The target was a DinB family protein.

Target sequence: MNDQSRIRELLLEQLTGRNAHVDFQKAVENLSMSDLGKKPEHFPHTIWELIEHIRIAQHDIVAFSKDPDYESPNWPEGYWPESDKPDSMDEWQDSLEAIEKDHKEMEKLVKDKANDLLIPLKHGDGQTLFREAMLIVDHNAYHIGQIVQMRRVMDIW

Starting nanobody, numbered sequentially along its chain: QLQLVESGGGLVQAGGSMRLSCAASGSIGYYRVGWHRQAPGKQRELVAAIRHRRTNYDDSVKGRFTISRDNTKNTVYLQMNSLKVEDTAVYYCARFGIYDPDLAYWGQGTQVTVSS

Here is the predicted structure of the unmutated complex.
């Protein structure tokens, strides 16, 4: 039996801390309704669209990891919101809470020593919990970088 | 670097069938893979994609085209039935970024020509 405790520690560090870059919470703080719906010149998405894309993709990863019957959205359009801005600041907060909830769920899955990180999930095509968790880290970091750059261009960073 | 090589294209009469294959030089089992096409003077458009057990099809090909793959051979297939003249295009195999279609590895393409 492999002892995966060091791998769990390092993976959890990547999920919960970013020693090299700004974290998610810092990237999204202090944004107004008008900020969320802006699309700076040459950027294809608003901050709202990027956040919803993060939420939908992260949920896809977490739900797939937990539920053999989970059905992914249509790709690529189902991974993006219908609107380029939230209907209200309540909807914005709901989206942030959903992102945090699914992120904590992945942390829980990784932390649970009963879950093997490296054996492929029975209901997948080779996906391991380790790979799914790293996909969250990878995908979120990419789009957090876009959000921060957009905020700099918009002079709200 | 991942290499993707399409085969199976050619000339076919309208109403006919054709099967495209795409051999990958590396593993495709985890990834989203599929086919785009580009008709003359038009933008490249998604035809079909597969990841895990989920398939996605453009509305214009639903019911006529079937995507499948053999992970042990690192090969993706596109079965095209009931072909129409408007299906004429260069068909590109791709392995995509899991969530971003712009982060794809492309094959060189194979010509499909459907004659009336």
């Amino acid at each position: 039996m492999n002892d995966q405790s060091r791998i769990r520690e390092l993976l959890l560090e990547q999920l919960t801390g970013r020693n090299a870059h700004v974290d998610f919470q810092k990237a999204v703080e202090n944004l107004s309704m008008s900020d969320l719906g802006k699309k700076p010149e040459h950027f294809p998405h608003t901050i709202w669209e990027l956040i919803e894309h993060i939420r939908i993709a992260q949920h896809d990863i977490v739900a797939f990891s937990k539920d053999p019957d989970y059905e992914s959205p249509n790709w690529p359009e189902g991974y993006w919101p219908e609107s380029d801005k939230p209907d209200s600041m309540d909807e914005w907060q709901d989206s942030l809470e959903a992102i945090e909830k699914d992120h904590k769920e992945m942390e829980k899955l990784v932390k649970d020593k009963a879950n093997d990180l490296l054996i492929p999930l029975k209901h997948g095509d080779g996906q391991t919990l380790f790979r799914e968790a790293m996909l969250i880290v990878d995908h979120n970091a990419y789009h957090i970088g876009q959000i921060v750059q957009m905020r700099r261009v918009m002079d709200i960073w | 670097q991942l290499q993707l090589v399409e085969s199976g294209g050619g000339l076919v009469q309208a109403g006919g069938s054709m099967r495209l294959s795409c051999a990958a030089s590396g593993s495709i089992g985890y990834y989203r893979v599929g086919w785009h096409r580009q008709a003359p003077g038009k933008q490249r458009e998604l035809v079909a994609a597969i990841r895990h057990r989920r398939t996605n099809y453009d509305d214009s090909v639903k019911g006529r085209f079937t995507i499948s793959r053999d992970n042990t051979k690192n090969t993706v297939y596109l079965q095209m039935n009931s072909l129409k003249v408007e299906d004429t295009a260069v068909y590109y195999c791709a392995r995509f970024g899991i969530y971003d279609p712009d982060l794809a590895y492309w094959g060189q393409g194979t010509q499909v020509t459907v004659s009336s």

All structures and binding outcomes were predicted by computation rather than measured.

The first trial introduced Arg32Pro and His52Arg into the nanobody, and the variant was predicted to bind far more strongly than the start. In CDR2, Arg52 kept histidine's contact with target Phe64 and exchanged a backbone hydrogen bond to Asp125 for salt bridges to Asp60 and Glu132 and a hydrogen bond to Ser72. In CDR1, Pro32 still lay against target Trp75. A long cation reaching two carboxylates plausibly helped, although neither mutation was tested alone. This became the working design.

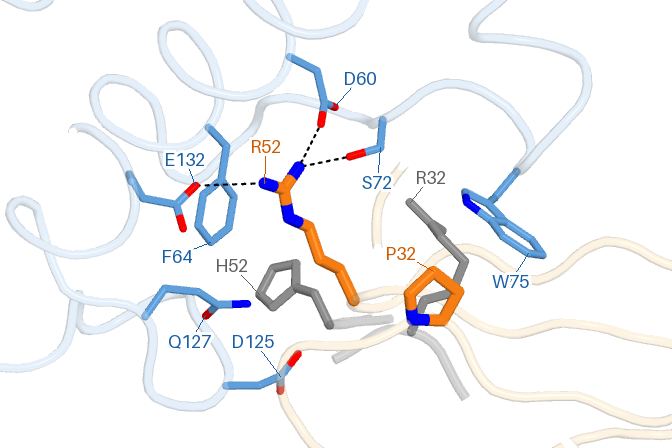
His52Arg and Arg32Pro near target Asp60, Phe64, Trp75 and Glu132, with old side chains gray, new ones orange and target residues blue. Only one of the repeated predictions is pictured each time, with dashes for its possible hydrogen bonds; the text counts only contacts that most of the models share.

Phe96Met and Gly97Trp, in CDR3, sent predicted binding sharply downward. Met96 preserved the contact with target Trp75, which Trp97 only grazed. Nearby, binder Ile98 left target Leu135, and binder Tyr99 lost its hydrogen bonds to target Ala57 and Asp60. Replacing a flexible glycine with a bulky ring may have distorted the loop.

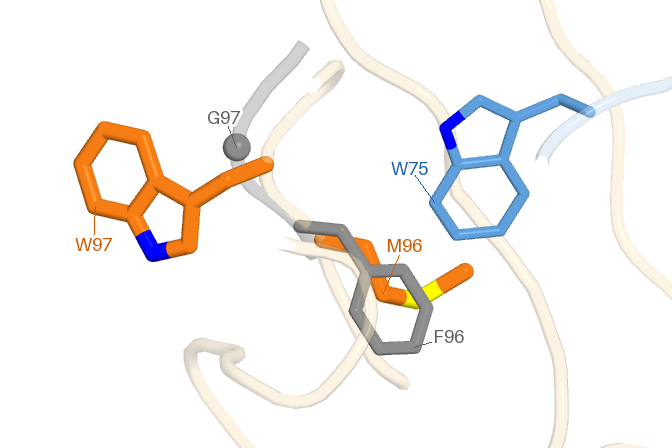
Phe96Met and Gly97Trp beside target Trp75.

For Tyr30Leu, Arg54Lys and Asp100Glu, the predicted outcome was a gain over the working design. Leu30 nestled against target residues 125–127 and Arg131, and Lys54 retained the salt bridge to target Glu71. Asp100 had lacked a stable partner, whereas Glu100, one methylene longer, hydrogen-bonded to target His53, His139 and His143. That reach may have contributed, and all three mutations were carried forward.

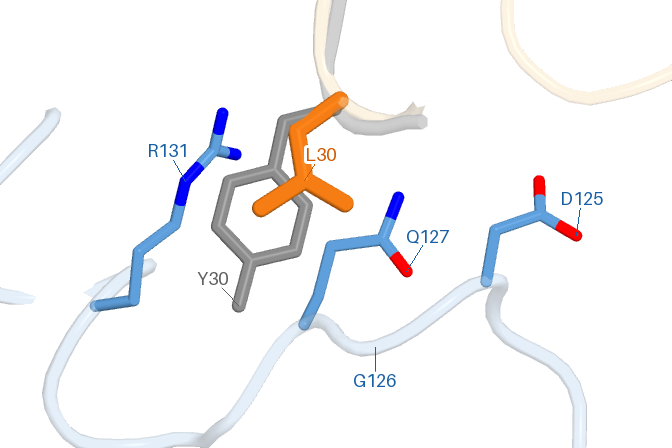
Tyr30Leu beside target Asp125, Gly126, Gln127 and Arg131.

Against the updated working design, Leu30Asp with Arg52Leu was predicted to bind worse. Asp30 formed a salt bridge with target Arg131 but sat near the like-charged Glu132. Leu52 still touched target Phe64 but gave up both salt bridges and the Ser72 hydrogen bond. Both mutations made the binder more negative, probably a poor match for this acidic patch.

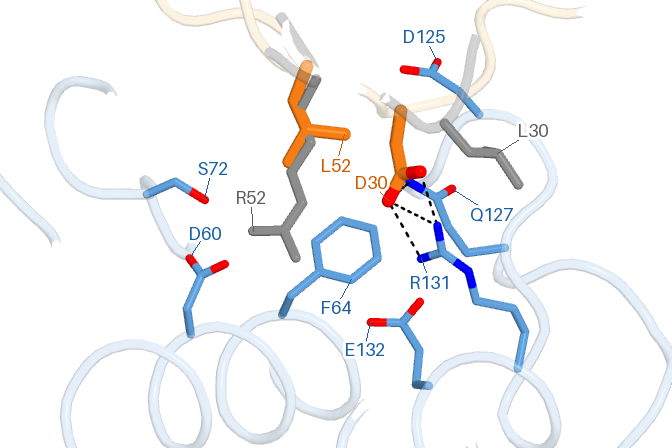
Arg52Leu and Leu30Asp near target Asp60, Phe64, Arg131 and Glu132.

The Gly29Tyr, Lys54Gly and Tyr99Phe variant was a far weaker predicted binder. Tyr29 added packing against target Asp125 and Gly126, but Gly54 lost all of lysine's contacts, including the salt bridge to target Glu71. Phe99 stayed in the target pocket lined by Ala57, Tyr79 and His139, with no hydroxyl to offer Asp60.

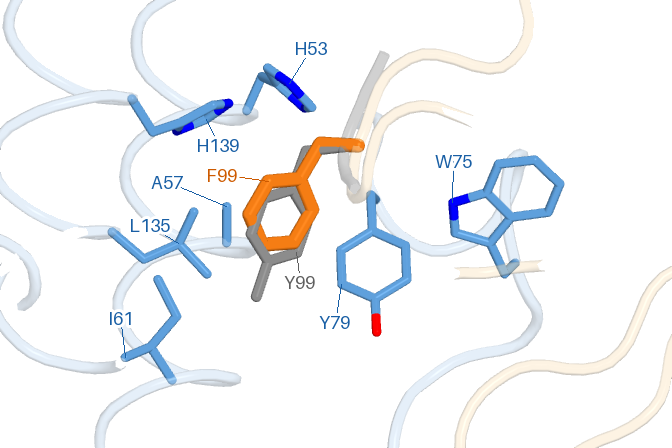
Tyr99Phe among target Ala57, Ile61, Tyr79 and His139.

With Gly29Tyr, Arg52Leu, Asn56Phe and Tyr99Val, computed binding fell steeply. Leu52 again forfeited two salt bridges, Phe56 had only packing where asparagine had hydrogen-bonded to target Trp75 and Glu77, and the short Val99 no longer reached target Asp60, Ile61 or Leu135. A hydrogen bond from Tyr29 to the target's Asp125 backbone apparently could not compensate.

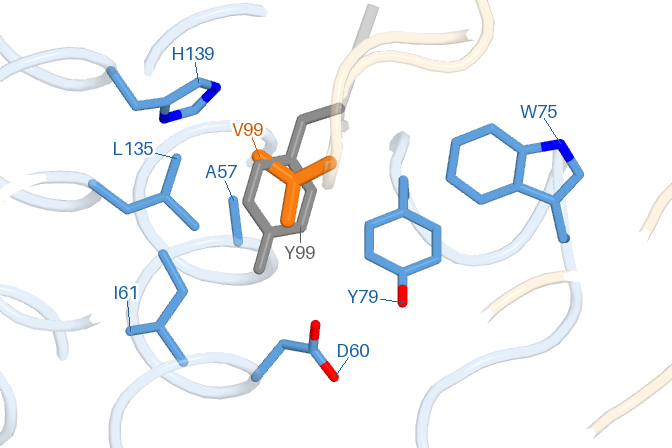
Tyr99Val among target Ala57, Asp60, Tyr79 and His139.

The predicted result for Lys54Gly and Tyr99Phe was a loss. The salt bridge to target Glu71 and the hydroxyl's bond to target Asp60 disappeared again. The decline was milder than when Gly29Tyr accompanied this pair, suggesting that Tyr29 had been a burden in that setting despite its extra packing.

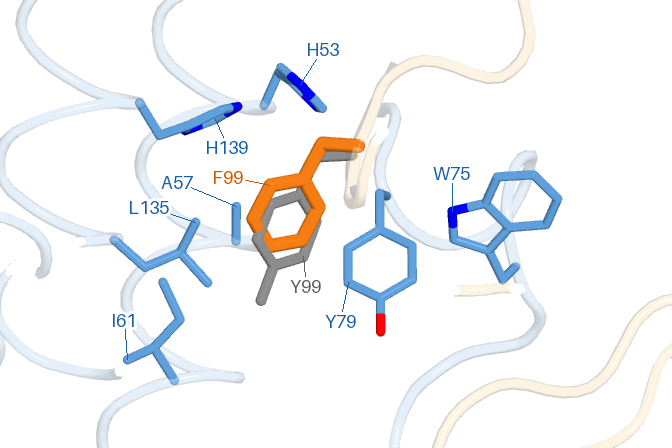
Tyr99Phe near target His53, Tyr79 and Leu135.

Compared with the working design, Pro32Arg, Ile98Pro and Tyr99Phe together were expected to bind worse. Arg32 met target Trp75 as proline had. Pro98 kept its contact with target Leu135 but lost the backbone hydrogen bond to Trp75. The backbone of Phe99 picked up such a bond, while its side chain lost the one to target Asp60. Either the missing hydroxyl or a stiffer CDR3 could have been responsible.

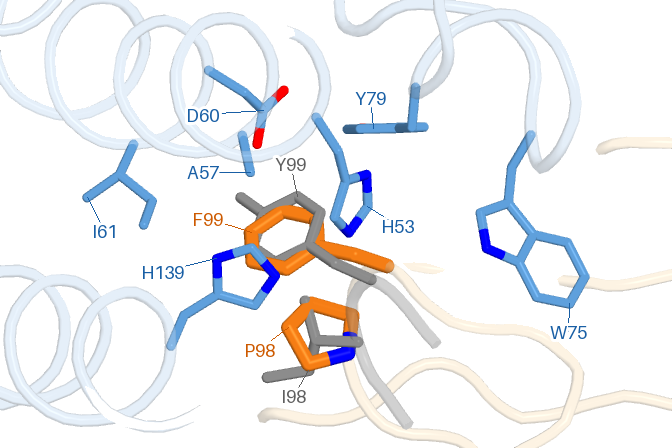
Tyr99Phe and Ile98Pro near target Asp60, Trp75 and Tyr79.

The Arg53Leu and Tyr99Leu variant was modelled as a weaker binder. Arg53 had bonded to target Asp125 and the Gly124 backbone, whereas leucine merely brushed His123. Leu99 remained in the pocket but lost target Asp60, Ile61 and Leu135, suggesting that a branched side chain filled it less well than a ring.

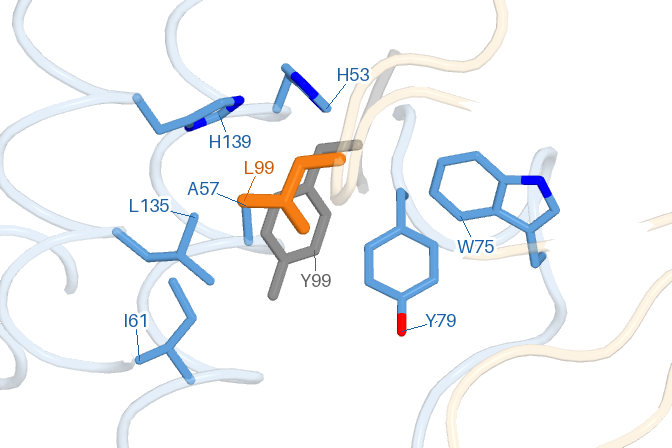
Tyr99Leu among target Ala57, Tyr79, Leu135 and His139.

Leu30Glu, Arg51Trp, Lys54Met and Phe96Tyr moved predicted binding downward. Glu30 kept most of leucine's contacts, and Trp51 and Tyr96 both rested on target Trp75. However, the salt bridges from binder positions 51 and 54 to target Asp60 and Glu71 were gone. Removing two cations while adding an anion probably suited this acidic surface poorly.

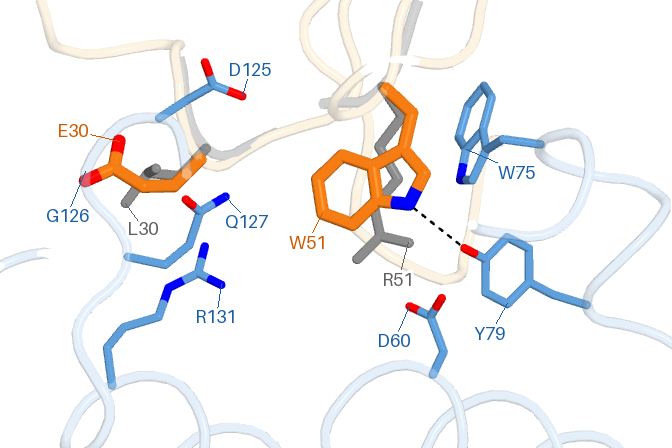
Leu30Glu and Arg51Trp near target Asp60, Trp75, Gln127 and Arg131.

For Ile98Gly and Tyr99Ser, the computed outcome was a large loss. Gly98 surrendered the contact with target Leu135 and the backbone bond to Trp75, while Ser99 touched only Trp75. Binder Glu100 also lost its histidine partners. Shrinking these adjacent side chains likely unseated the tip of CDR3.

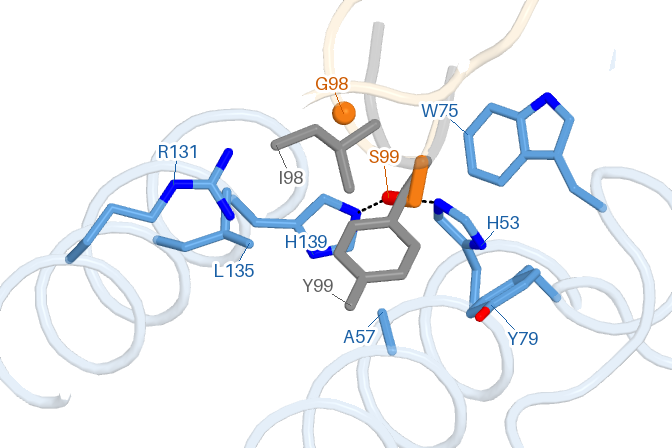
Tyr99Ser and Ile98Gly near target Trp75, Tyr79 and Leu135.

Relative to the working design, Tyr99Met with Pro101Phe was predicted to bind much worse. Met99 held part of the pocket but lost target Asp60 and Leu135. Phe101 contacted target Trp75 and Pro76, as proline had, so its bulk brought no new partner. In CDR2, binder Lys54 and Asn56 also lost contacts, hinting at a wider shift.

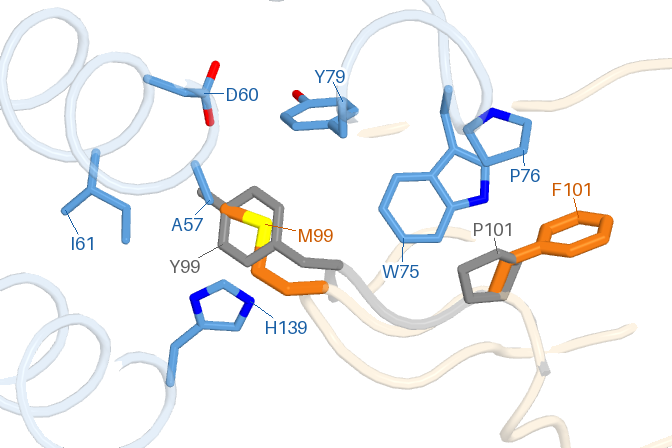
Tyr99Met and Pro101Phe near target Asp60, Trp75, Pro76 and Tyr79.

The Pro32Ile, Arg51His and Glu100Gln variant was a much weaker binder in the predictions. Ile32 stayed against target Trp75. His51 kept a hydrogen bond to target Tyr79 but lost Asp60 and Trp75, and neutral Gln100 only skimmed target His139 and His143. The lost polar interactions offered a likely explanation, though their shares could not be separated.

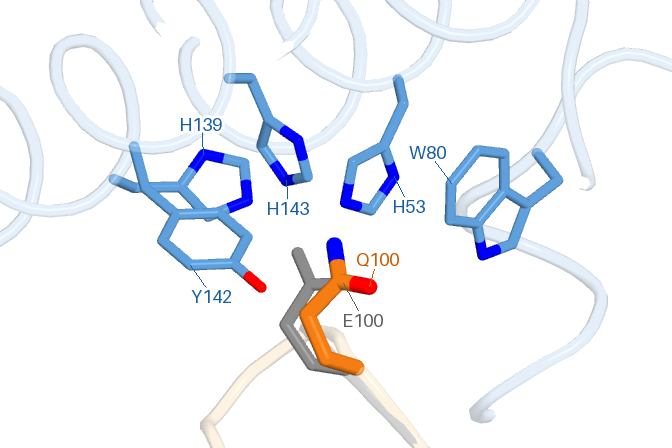
Glu100Gln near target His53, His139 and His143.

With Arg51Tyr, Arg53Gly, Phe96Tyr and Pro101Leu, predicted binding rose. Tyr51 lay against target Trp75 and Tyr79, while Tyr96 and Leu101 maintained contact with that same tryptophan. The salt bridges from binder positions 51 and 53 to target Asp60 and Asp125 were lost. A better nonpolar fit around Trp75 may have outweighed them, but the contacts alone did not explain the gain. This variant became the working design.

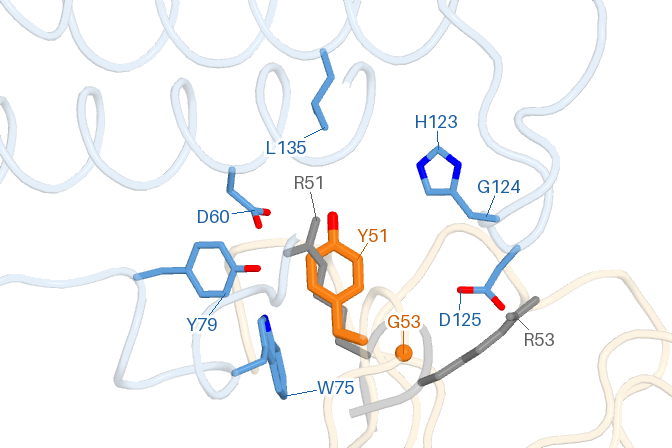
Arg51Tyr and Arg53Gly near target Asp60, Trp75, Tyr79 and Asp125.

Tyr51Ser and Tyr96Arg produced a large predicted loss against that new working design. Both new residues still touched target Trp75, but Ser51 no longer reached target Tyr79. Binder Tyr99 regained hydrogen bonds to target His53 and Asp60 without rescuing the variant, suggesting that one or both of the removed rings mattered more.

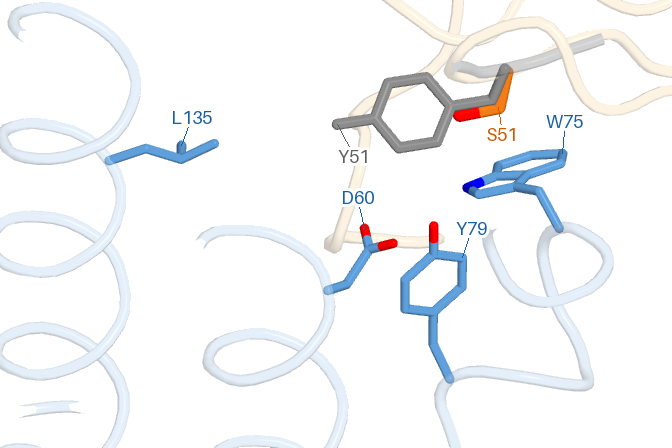
Tyr51Ser beside target Trp75 and Tyr79.

Versus the working design, Leu30Gly with Tyr99Phe was expected to bind worse. Gly30 made backbone hydrogen bonds to target Asp125 and Arg131 but lacked leucine's packing. Phe99 kept tyrosine's contacts and added target Leu135. Because Tyr99 had no hydrogen bond to lose in this working design, the missing leucine seemed the likelier cause.

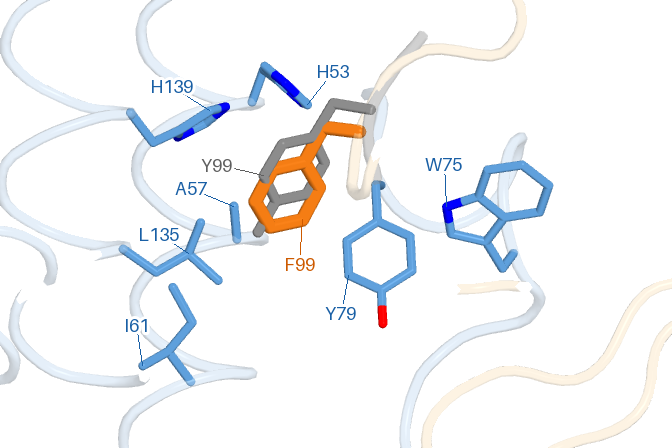
Tyr99Phe among target His53, Ala57, Tyr79 and His139.

The best design overall came from the fourteenth trial and carried Tyr30Leu, Arg32Pro, Arg51Tyr, His52Arg, Arg53Gly, Arg54Lys, Phe96Tyr, Asp100Glu and Pro101Leu. It was predicted to bind far better than the start, with a confidently modelled interface.

Final sequence: QLQLVESGGGLVQAGGSMRLSCAASGSIGLYPVGWHRQAPGKQRELVAAIYRGKTNYDDSVKGRFTISRDNTKNTVYLQMNSLKVEDTAVYYCARYGIYELDLAYWGQGTQVTVSS

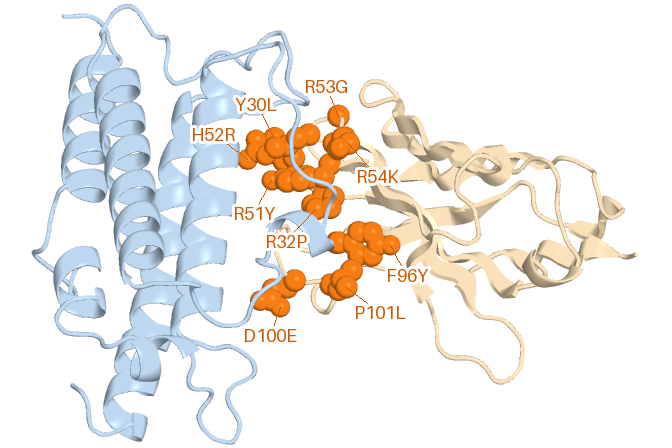
The final complex, with the target pale blue, the binder pale orange and side chains differing from the start as orange spheres.

The predictions favored three features, all inferred from mutations made in groups. The first was positive charge at binder positions 52 and 54: arginine between target Asp60 and Glu132, and lysine beside Glu71. The second was an aromatic and nonpolar cradle for target Trp75, built from binder Pro32, Ala49, Tyr51, Tyr96 and Leu101 and edged by hydrogen bonds from Asn56 and Ile98. The third was close packing elsewhere, with binder Tyr99 among target His53, Ala57, Tyr79 and His139, binder Ile98 on target Leu135, and binder Leu30 against target Gly126, Gln127 and Arg131. Glutamate was retained at binder position 100, although its histidine bonds were absent from the final model.

The predictions disfavored binders with an acid or glycine at position 30, neutral residues at 52 or 54, bulky rings replacing Gly29 or Gly97, or both rings removed at 51 and 96. Every variant that replaced Tyr99, even with phenylalanine, was predicted to bind more weakly.